Client: The target is a lysophospholipase from Bacillaceae, with this sequence: MKIICLGDSLTEGLGISKVNAWPAVLQNELSVEIINKGISGDTSTGMLSRFYHDIVLNNPSHVIICAGGNDLWWNVDLNYILSNIYSMVKQAIHNNIQPIIAIHPPIHLENINRKEVWEPIAGFETFVLKAKELAKRIEQMVEINQFNLIDFRIPFQHHQQLKTEFFEGTDGVHPNELGHIALAKQAYQTMKEF

The starting design is a 90-residue minibinder: MSEEKRKVREKVEEIMERFERALEEAGIDDEEKKREAREALEALLELAEKNPRKARFYLIFAESGLRGLEESGSLESIVTVGKYLLPRLR

Structure prediction before any mutation:
């Protein structure tokens, strides 16, 4: 069993040691080979363009795709993001690779130091609203097509309140080491049920 | 020049050198796409130099596009960023 994690800064582990990023923690929990193919700043278009080289040529049994966070920063059309995710899933299936779609954890809008964080193209509030809509659209895609889903929002919420202790620094997006452990546990618990 | 600005300029120069080398090595025949990618990257790097406090954000996107080119020969990530960035600068 070999798993490749395709994603952005969340998957790469920006702001923490790579050995503590959620893919590495998950590798230890499952006792299987996991390859981290996260690239900080990457979009769903970038991930799609490297999918053959980074995923198909490595012949994994599974791919975990966590995409769209940076697309939202650029205000990319949601339909375009969903189309790219769907295309990557179909490419995986075509090559006998089991795809798993992951939804990013929530954005901590109140934590953002707006003097030091570059503002998303359409603003911070629109960024948060569109992240919620993207998650809803991903849930719909998963349900209609019977795809596998890891919902990284779950460990970051308690009674619909955001668990703020999981965030690194003041950009409102990137998890700290505790956050990454929580993400790995969520992935582990979800994948046991596949 | 502050230490912060000096570090940003050094990183900008490194990224441009890597980009030109990777572009030459990739052997891409699409001159328009290469021009679009260069314009997008230069815009990100110029923003980084003008805004040292926020430079890490511009540099993350620049590095992302550069790594896509270096690792898989693809300009699609940086061209996409340019599509959404450049109209906002004009």
């Amino acid at each position: 069993m070999k798993i490749i994690c395709l994603g952005d800064s969340l998957t790469e582990g920006l702001g923490i040691s790579k050995v503590n990023a959620w893919p590495a923690v998950l590798q230890n929990e499952l006792s299987v080979e996991i390859i981290n193919k996260g690239i900080s700043g990457d979009t769903s278009t970038g991930m799609l363009s490297r999918f053959y080289h980074d995923i198909v040529l490595n012949n994994p049994s599974h791919v975990i795709i966590c995409a769209g966070g940076n697309d939202l920063w650029w205000n990319v059309d949601l339909n375009y993001i969903l189309s790219n995710i769907y295309s990557m899933v179909k490419q995986a299936i075509h090559n006998n690779i089991q795809p798993i779609i992951a939804i990013h954890p929530p954005i901590h809008l109140e934590n953002i130091n707006r003097k030091e964080v570059w503002e998303p193209i359409a603003g911070f509030e629109t960024f948060v609203l569109k992240a919620k809509e993207l998650a809803k659209r991903i849930e719909q895609m998963v349900e209609i097509n019977q795809f596998n889903l890891i919902d990284f929002r779950i460990p970051f919420q308690h009674h619909q309140q955001l668990k703020t202790e999981f965030f690194e620094g003041t950009d409102g997006v990137h998890p700290n080491e505790l956050g990454h452990i929580a993400l790995a546990k969520q992935a582990y618990q979800t994948m046991k049920e596949f | 020049m502050s230490e912060e600005k000096r570090k940003v300029r050094e990183k900008v120069e490194e990224i441009m050198e890597r980009f030109e080398r990777a572009l030459e090595e990739a052997g891409i025949d699409d001159e328009e796409k290469k021009r679009e990618a260069r314009e997008a990257l230069e815009a990100l790097l110029e923003l980084a130099e003008k805004n040292p406090r926020k430079a890490r954000f511009y540099l993350i996107f620049a590095e992302s596009g550069l790594r896509g080119l270096e690792e898989s020969g693809s300009l699609e990530s940086i061209v996409t960023v340019g599509k959404y960035l450049l109209p906002r600068l004009r």

Where does it sit?

Consultant: Mainly, binder helices 3 and 4 cover the target's W73, W74 and W118 and a more polar stretch from S40 to D54. All structures and binding outcomes here are computed, not measured.

Client: Any binding penalty from R67M/E71L?

Consultant: Yes, a large predicted penalty, with no reliable bound arrangement. Leucine removes a charge clash with target D54, but methionine cannot replace binder R67's salt bridge to target E12. Either helix 3 edit could be responsible.

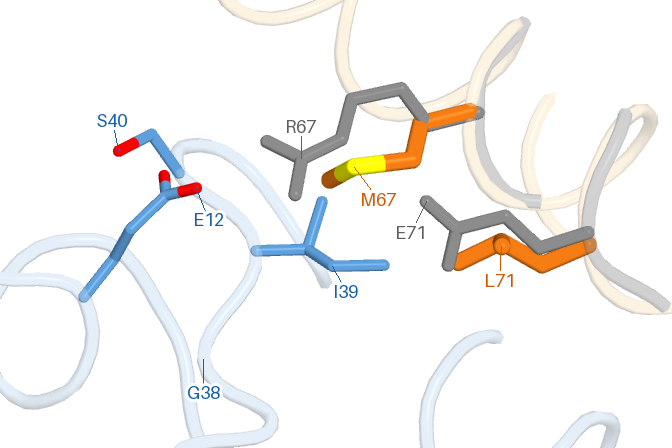
R67M/E71L overlaid on the earlier pose near target E12 and I39, with old side chains gray, new ones orange and target residues blue. Dashes in these pictures mark polar contacts in a single prediction; the discussion ignores those that don't recur across predictions.

Client: Does the F57N variant lose affinity?

Consultant: Yes, predicted affinity falls. In helix 3, F57 lies against target V117 and W118, while asparagine reaches only W118. The smaller polar group probably covers less of this greasy patch.

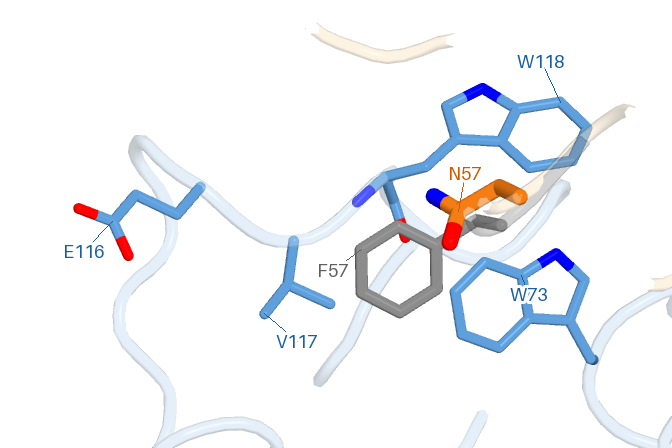
F57N beside target V117 and W118.

Client: What happens to binding if we go with R67H/Y84F?

Consultant: Modelled binding gets much weaker. Histidine stays against target I39 but loses the E12 salt bridge. In helix 4, phenylalanine keeps target V76 but leaves W74. Both losses may matter.

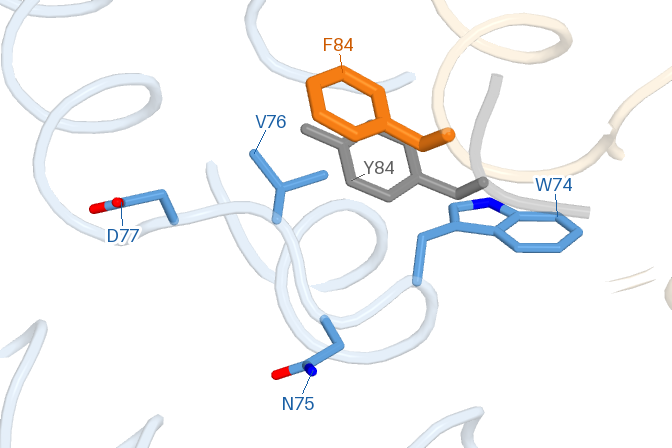
Y84F near target W74 and V76.

Client: Does binding get worse or better with L44S?

Consultant: Much worse, the prediction says. L44 in helix 2 only grazes target W74, and serine makes no lasting contact. That hardly explains the drop; perhaps leucine supports the binder's fold.

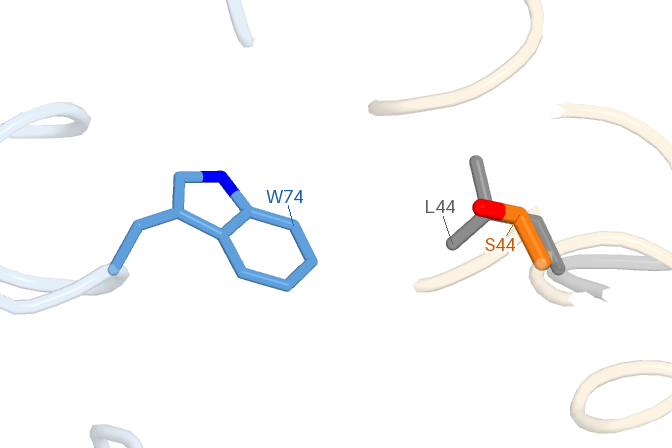
L44S near target W74.

Client: How would you characterise the impact of F57I/S64H on the bound state?

Consultant: It is predicted to be strongly destabilised, with no dependable placement. F57 meets target V117 and W118, while S64 fits against target G41 and hydrogen-bonds to D42's backbone. Histidine may be too bulky there, though the pair doesn't isolate it.

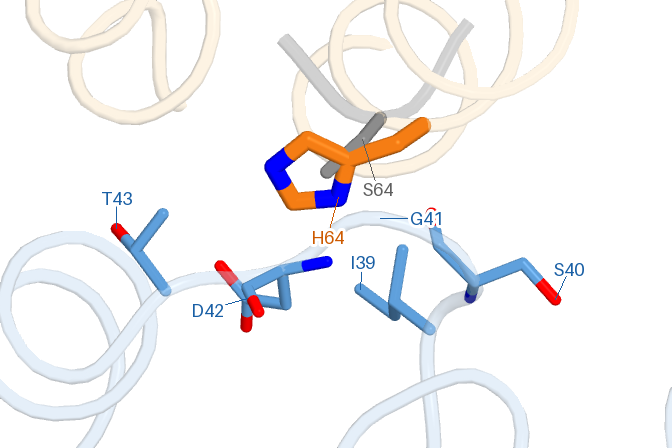
S64H beside target S40, G41 and D42.

Client: Would you expect R56V/F61I to loosen the binder's hold?

Consultant: Yes, I'd expect a far looser hold, and no convincing complex emerges. R56 merely brushes target E116, but F61 nestles among G41, N70, W73, W74 and W118. Losing that central ring seems the likelier cause.

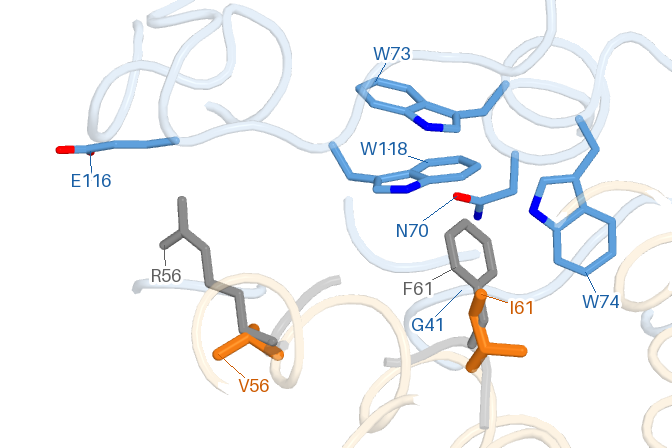
R56V/F61I with target W73, W74, E116 and W118.

Client: Is there a penalty for F61W/Y84V?

Consultant: Yes, a heavy computed one. Tryptophan keeps most of F61's partners but loses target N70, and valine trades target V76 for I121. Binder S77's hydrogen bond to target D42 also goes, suggesting a shifted fit.

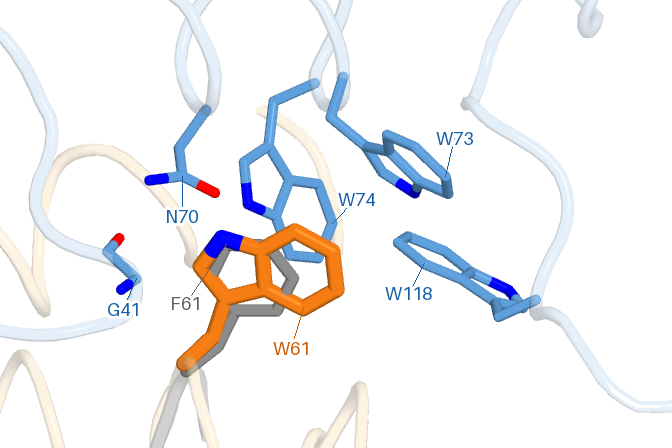
F61W among target N70, W73 and W74.

Client: Does Y58L cost affinity?

Consultant: No, it gains predicted affinity and becomes the running best. Leucine in helix 3 meets target W118 as tyrosine does, but the surroundings change. Binder L44 settles against target W74, K54 reaches target K115, and R56 pairs with target D171, while binder F57 and F61 leave W118. The smaller side chain may let the interface reseat.

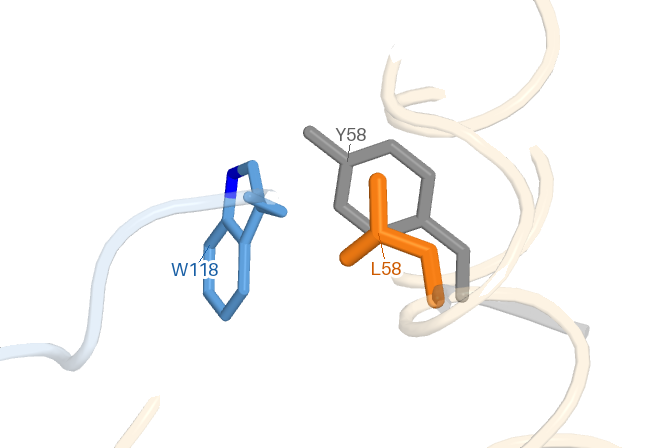
Y58L against target W118.

Client: With Y58L carried forward, what happens if we add F57I/Y84K?

Consultant: Predicted binding improves, making this candidate the running best. Isoleucine keeps target W73 and exchanges V117, D171 and H174 for W118. Lysine still lies along target W74 and V76 and adds a hydrogen bond to N75's backbone. A greasy stem with a polar tip plausibly suits that spot, but neither edit earns the credit alone.

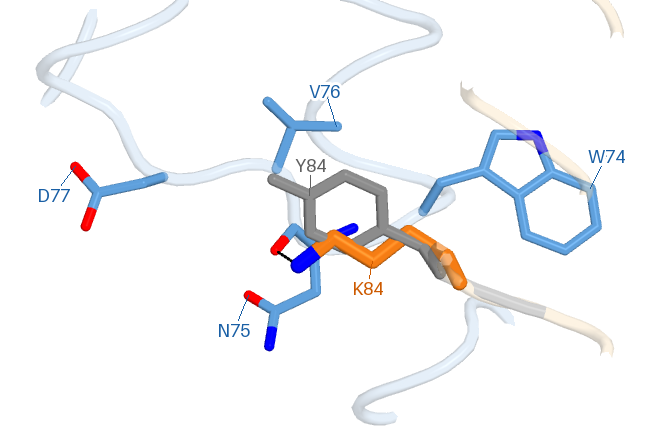
Y84K beside target W74, N75 and V76.

Client: Is binding worse or better with S64G/G68N on top?

Consultant: Better, as modelled, so both edits join the running best. Glycine gives up serine's hydrogen bonds to the target backbone at S40, G41 and D42. One helical turn along, position 68 goes from no stable contact to hydrogen bonds with target D42 and S49, plus contact with G46. Those links may outweigh the loss.

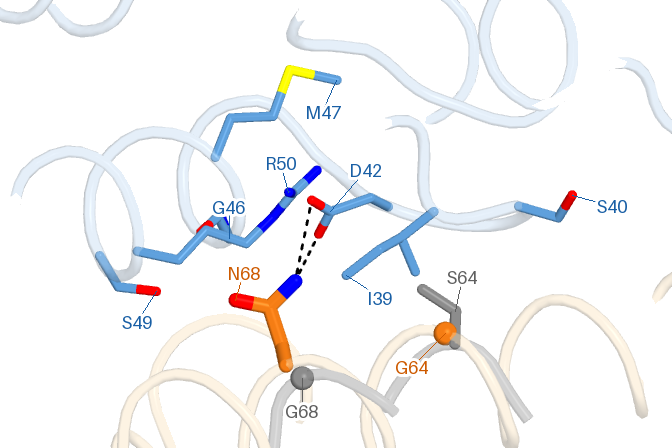
S64G/G68N near target S40, D42, G46 and S49.

Client: How does R67K/E76R affect the bound state?

Consultant: The computed bound state is about as stable, so the running best stands. Lysine preserves the salt bridge to target E12 and the I39 contact, suggesting either positive residue serves. Position 76 in helix 4 only skims target T45 with either charge.

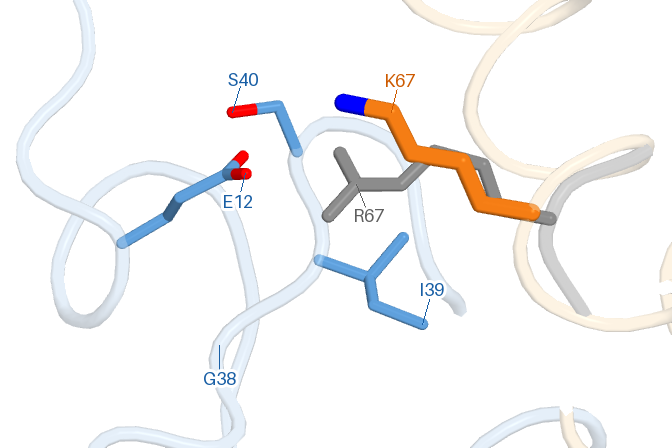
R67K near target E12 and I39.

Client: Would S72L loosen the hold?

Consultant: Yes, the predicted hold loosens sharply. Serine at the end of helix 3 touches target R50, and leucine adds H53. However, binder N68 loses target G46 and binder E71 leaves target D54, so the extra bulk may wedge the helix away.

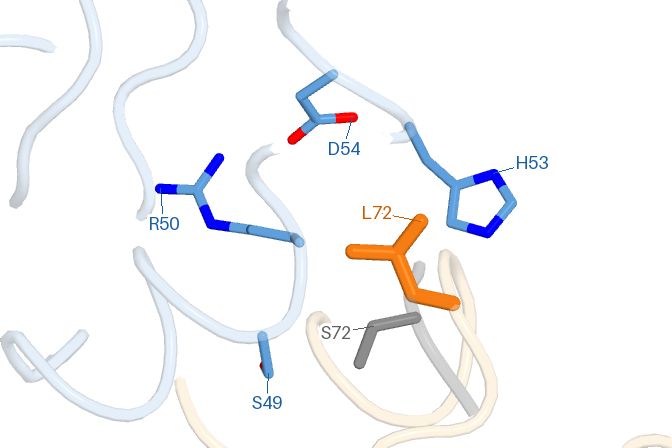
S72L beside target R50, H53 and D54.

Client: Any penalty from R56H/K84R?

Consultant: None predicted, and no bonus either. Histidine drops the salt bridge to target D171. Arginine keeps target W74 and V76 without the N75 hydrogen bond. Neither polar link looks essential.

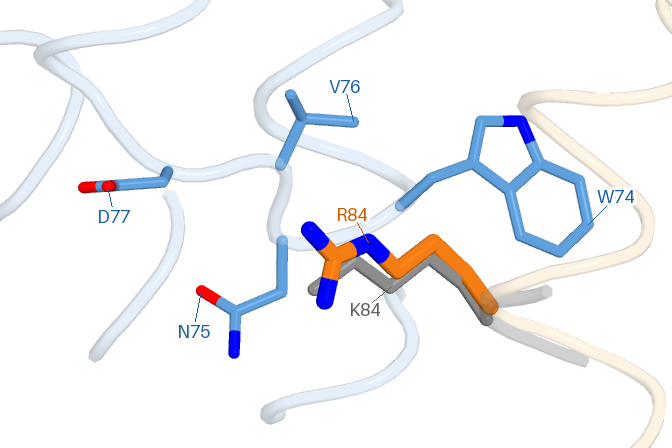
K84R near target W74, N75 and V76.

Client: Does the I57N variant lose affinity?

Consultant: No, predicted affinity is roughly preserved. Asparagine leaves target W73 but stays on W118 and hydrogen-bonds to its backbone. That bond, absent with F57N, may compensate, though the surrounding design and the residue replaced also differ.

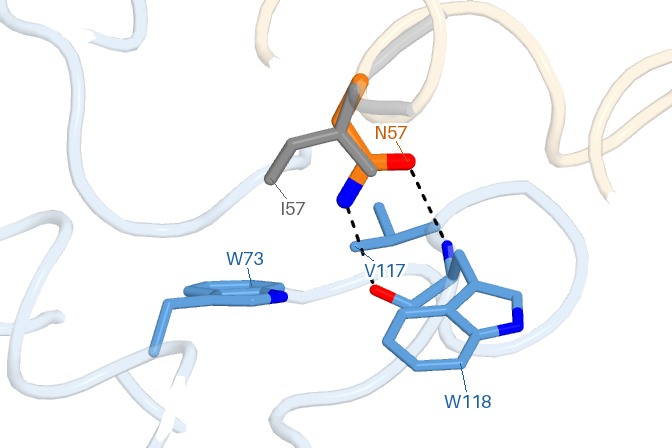
I57N near target W73 and W118.

Client: What happens with S74Y/V81F?

Consultant: Nothing much; modelled binding is roughly unchanged. Tyrosine turns a glancing loop contact with target S49 into a fuller one, and phenylalanine in helix 4 meets W74 as valine does. Binder L44 loses target W74 and R53 loses target E116, possibly offsetting any gain.

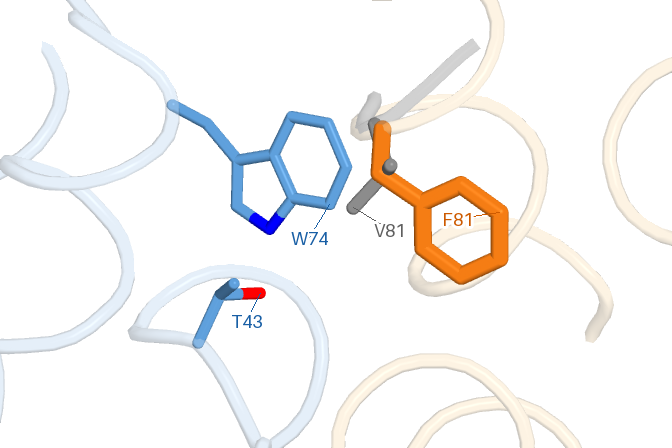
V81F near target T43 and W74.

Client: Does L47Q/R53E make binding worse or better?

Consultant: Most likely neither, by prediction. Glutamine in helix 2 retains little of leucine's contact with target W118, and reversing the loop residue's charge removes its salt bridge to target E116. Both contacts appear peripheral.

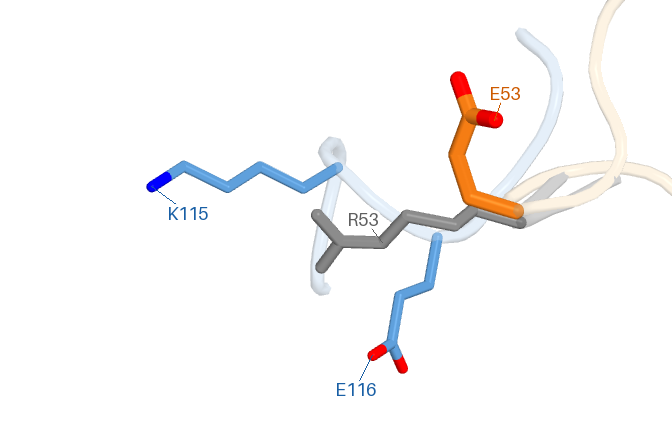
R53E near target K115 and E116.

Client: What is the impact of K54R/R88K on the bound state?

Consultant: Its predicted stability is essentially unaltered. In the binder's loop, arginine covers target K115 through W118 just as lysine does. At 88, lysine keeps contact with target I121 but loses the backbone hydrogen bond. Similar long, positive side chains seem interchangeable here.

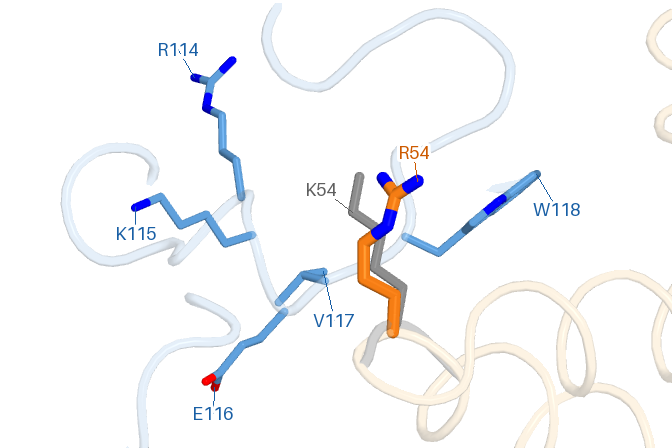
K54R alongside target K115, E116, V117 and W118.

Client: Would you expect L58F/I60F to loosen the hold?

Consultant: Yes, the modelled hold loosens. F58 still meets target W118, and F60 adds target S9 and G41 to L14 and S40. Yet binder L47 loses W118, and K54 loses target K115 and E116. The rings may displace their neighbours, which would fit leucine outperforming tyrosine at 58.

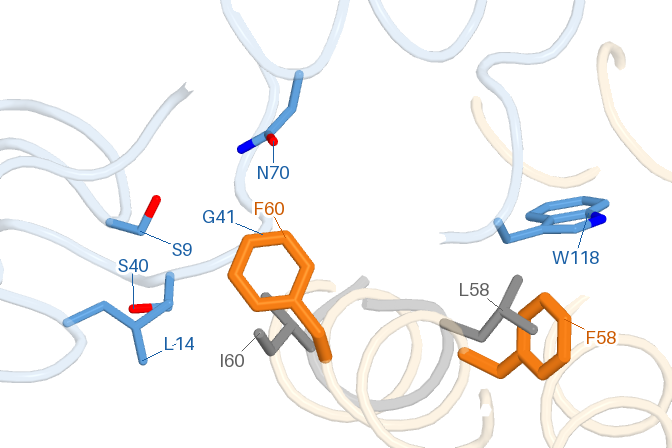
L58F/I60F with target L14, S40, G41 and W118.

Client: Which design is best overall?

Consultant: The one carrying F57I/Y58L/S64G/G68N/Y84K, predicted to bind far better than the start, with a confidently modelled interface: MSEEKRKVREKVEEIMERFERALEEAGIDDEEKKREAREALEALLELAEKNPRKARILLIFAEGGLRNLEESGSLESIVTVGKKLLPRLR

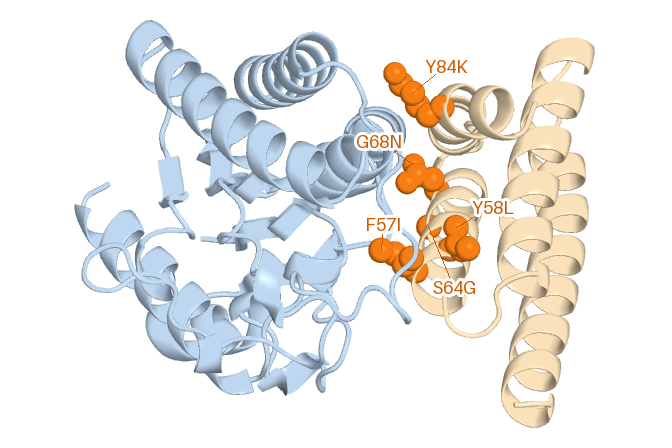
The final complex, with target pale blue, binder pale orange and side chains changed from the start as orange spheres.

Client: So what does this target want from a binder?

Consultant: The predictions favor well-fitted hydrophobic cover for target W73, W74 and W118. On the binder, that means phenylalanine at 61, leucine rather than a ring at 58, and leucine kept at 44. Isoleucine or asparagine serves at 57, and lysine or arginine at 84. On the polar side, they favor a positive residue at 67 facing target E12, and G64 together with N68, which reaches target D42 and S49. Several of these preferences rest on paired edits.

They argue against added bulk at 72 and, less certainly, at 60 and 64, even where it brings new contacts. The outlying salt bridges from binder R53 and R56 appear dispensable, so preserving the central fit comes first.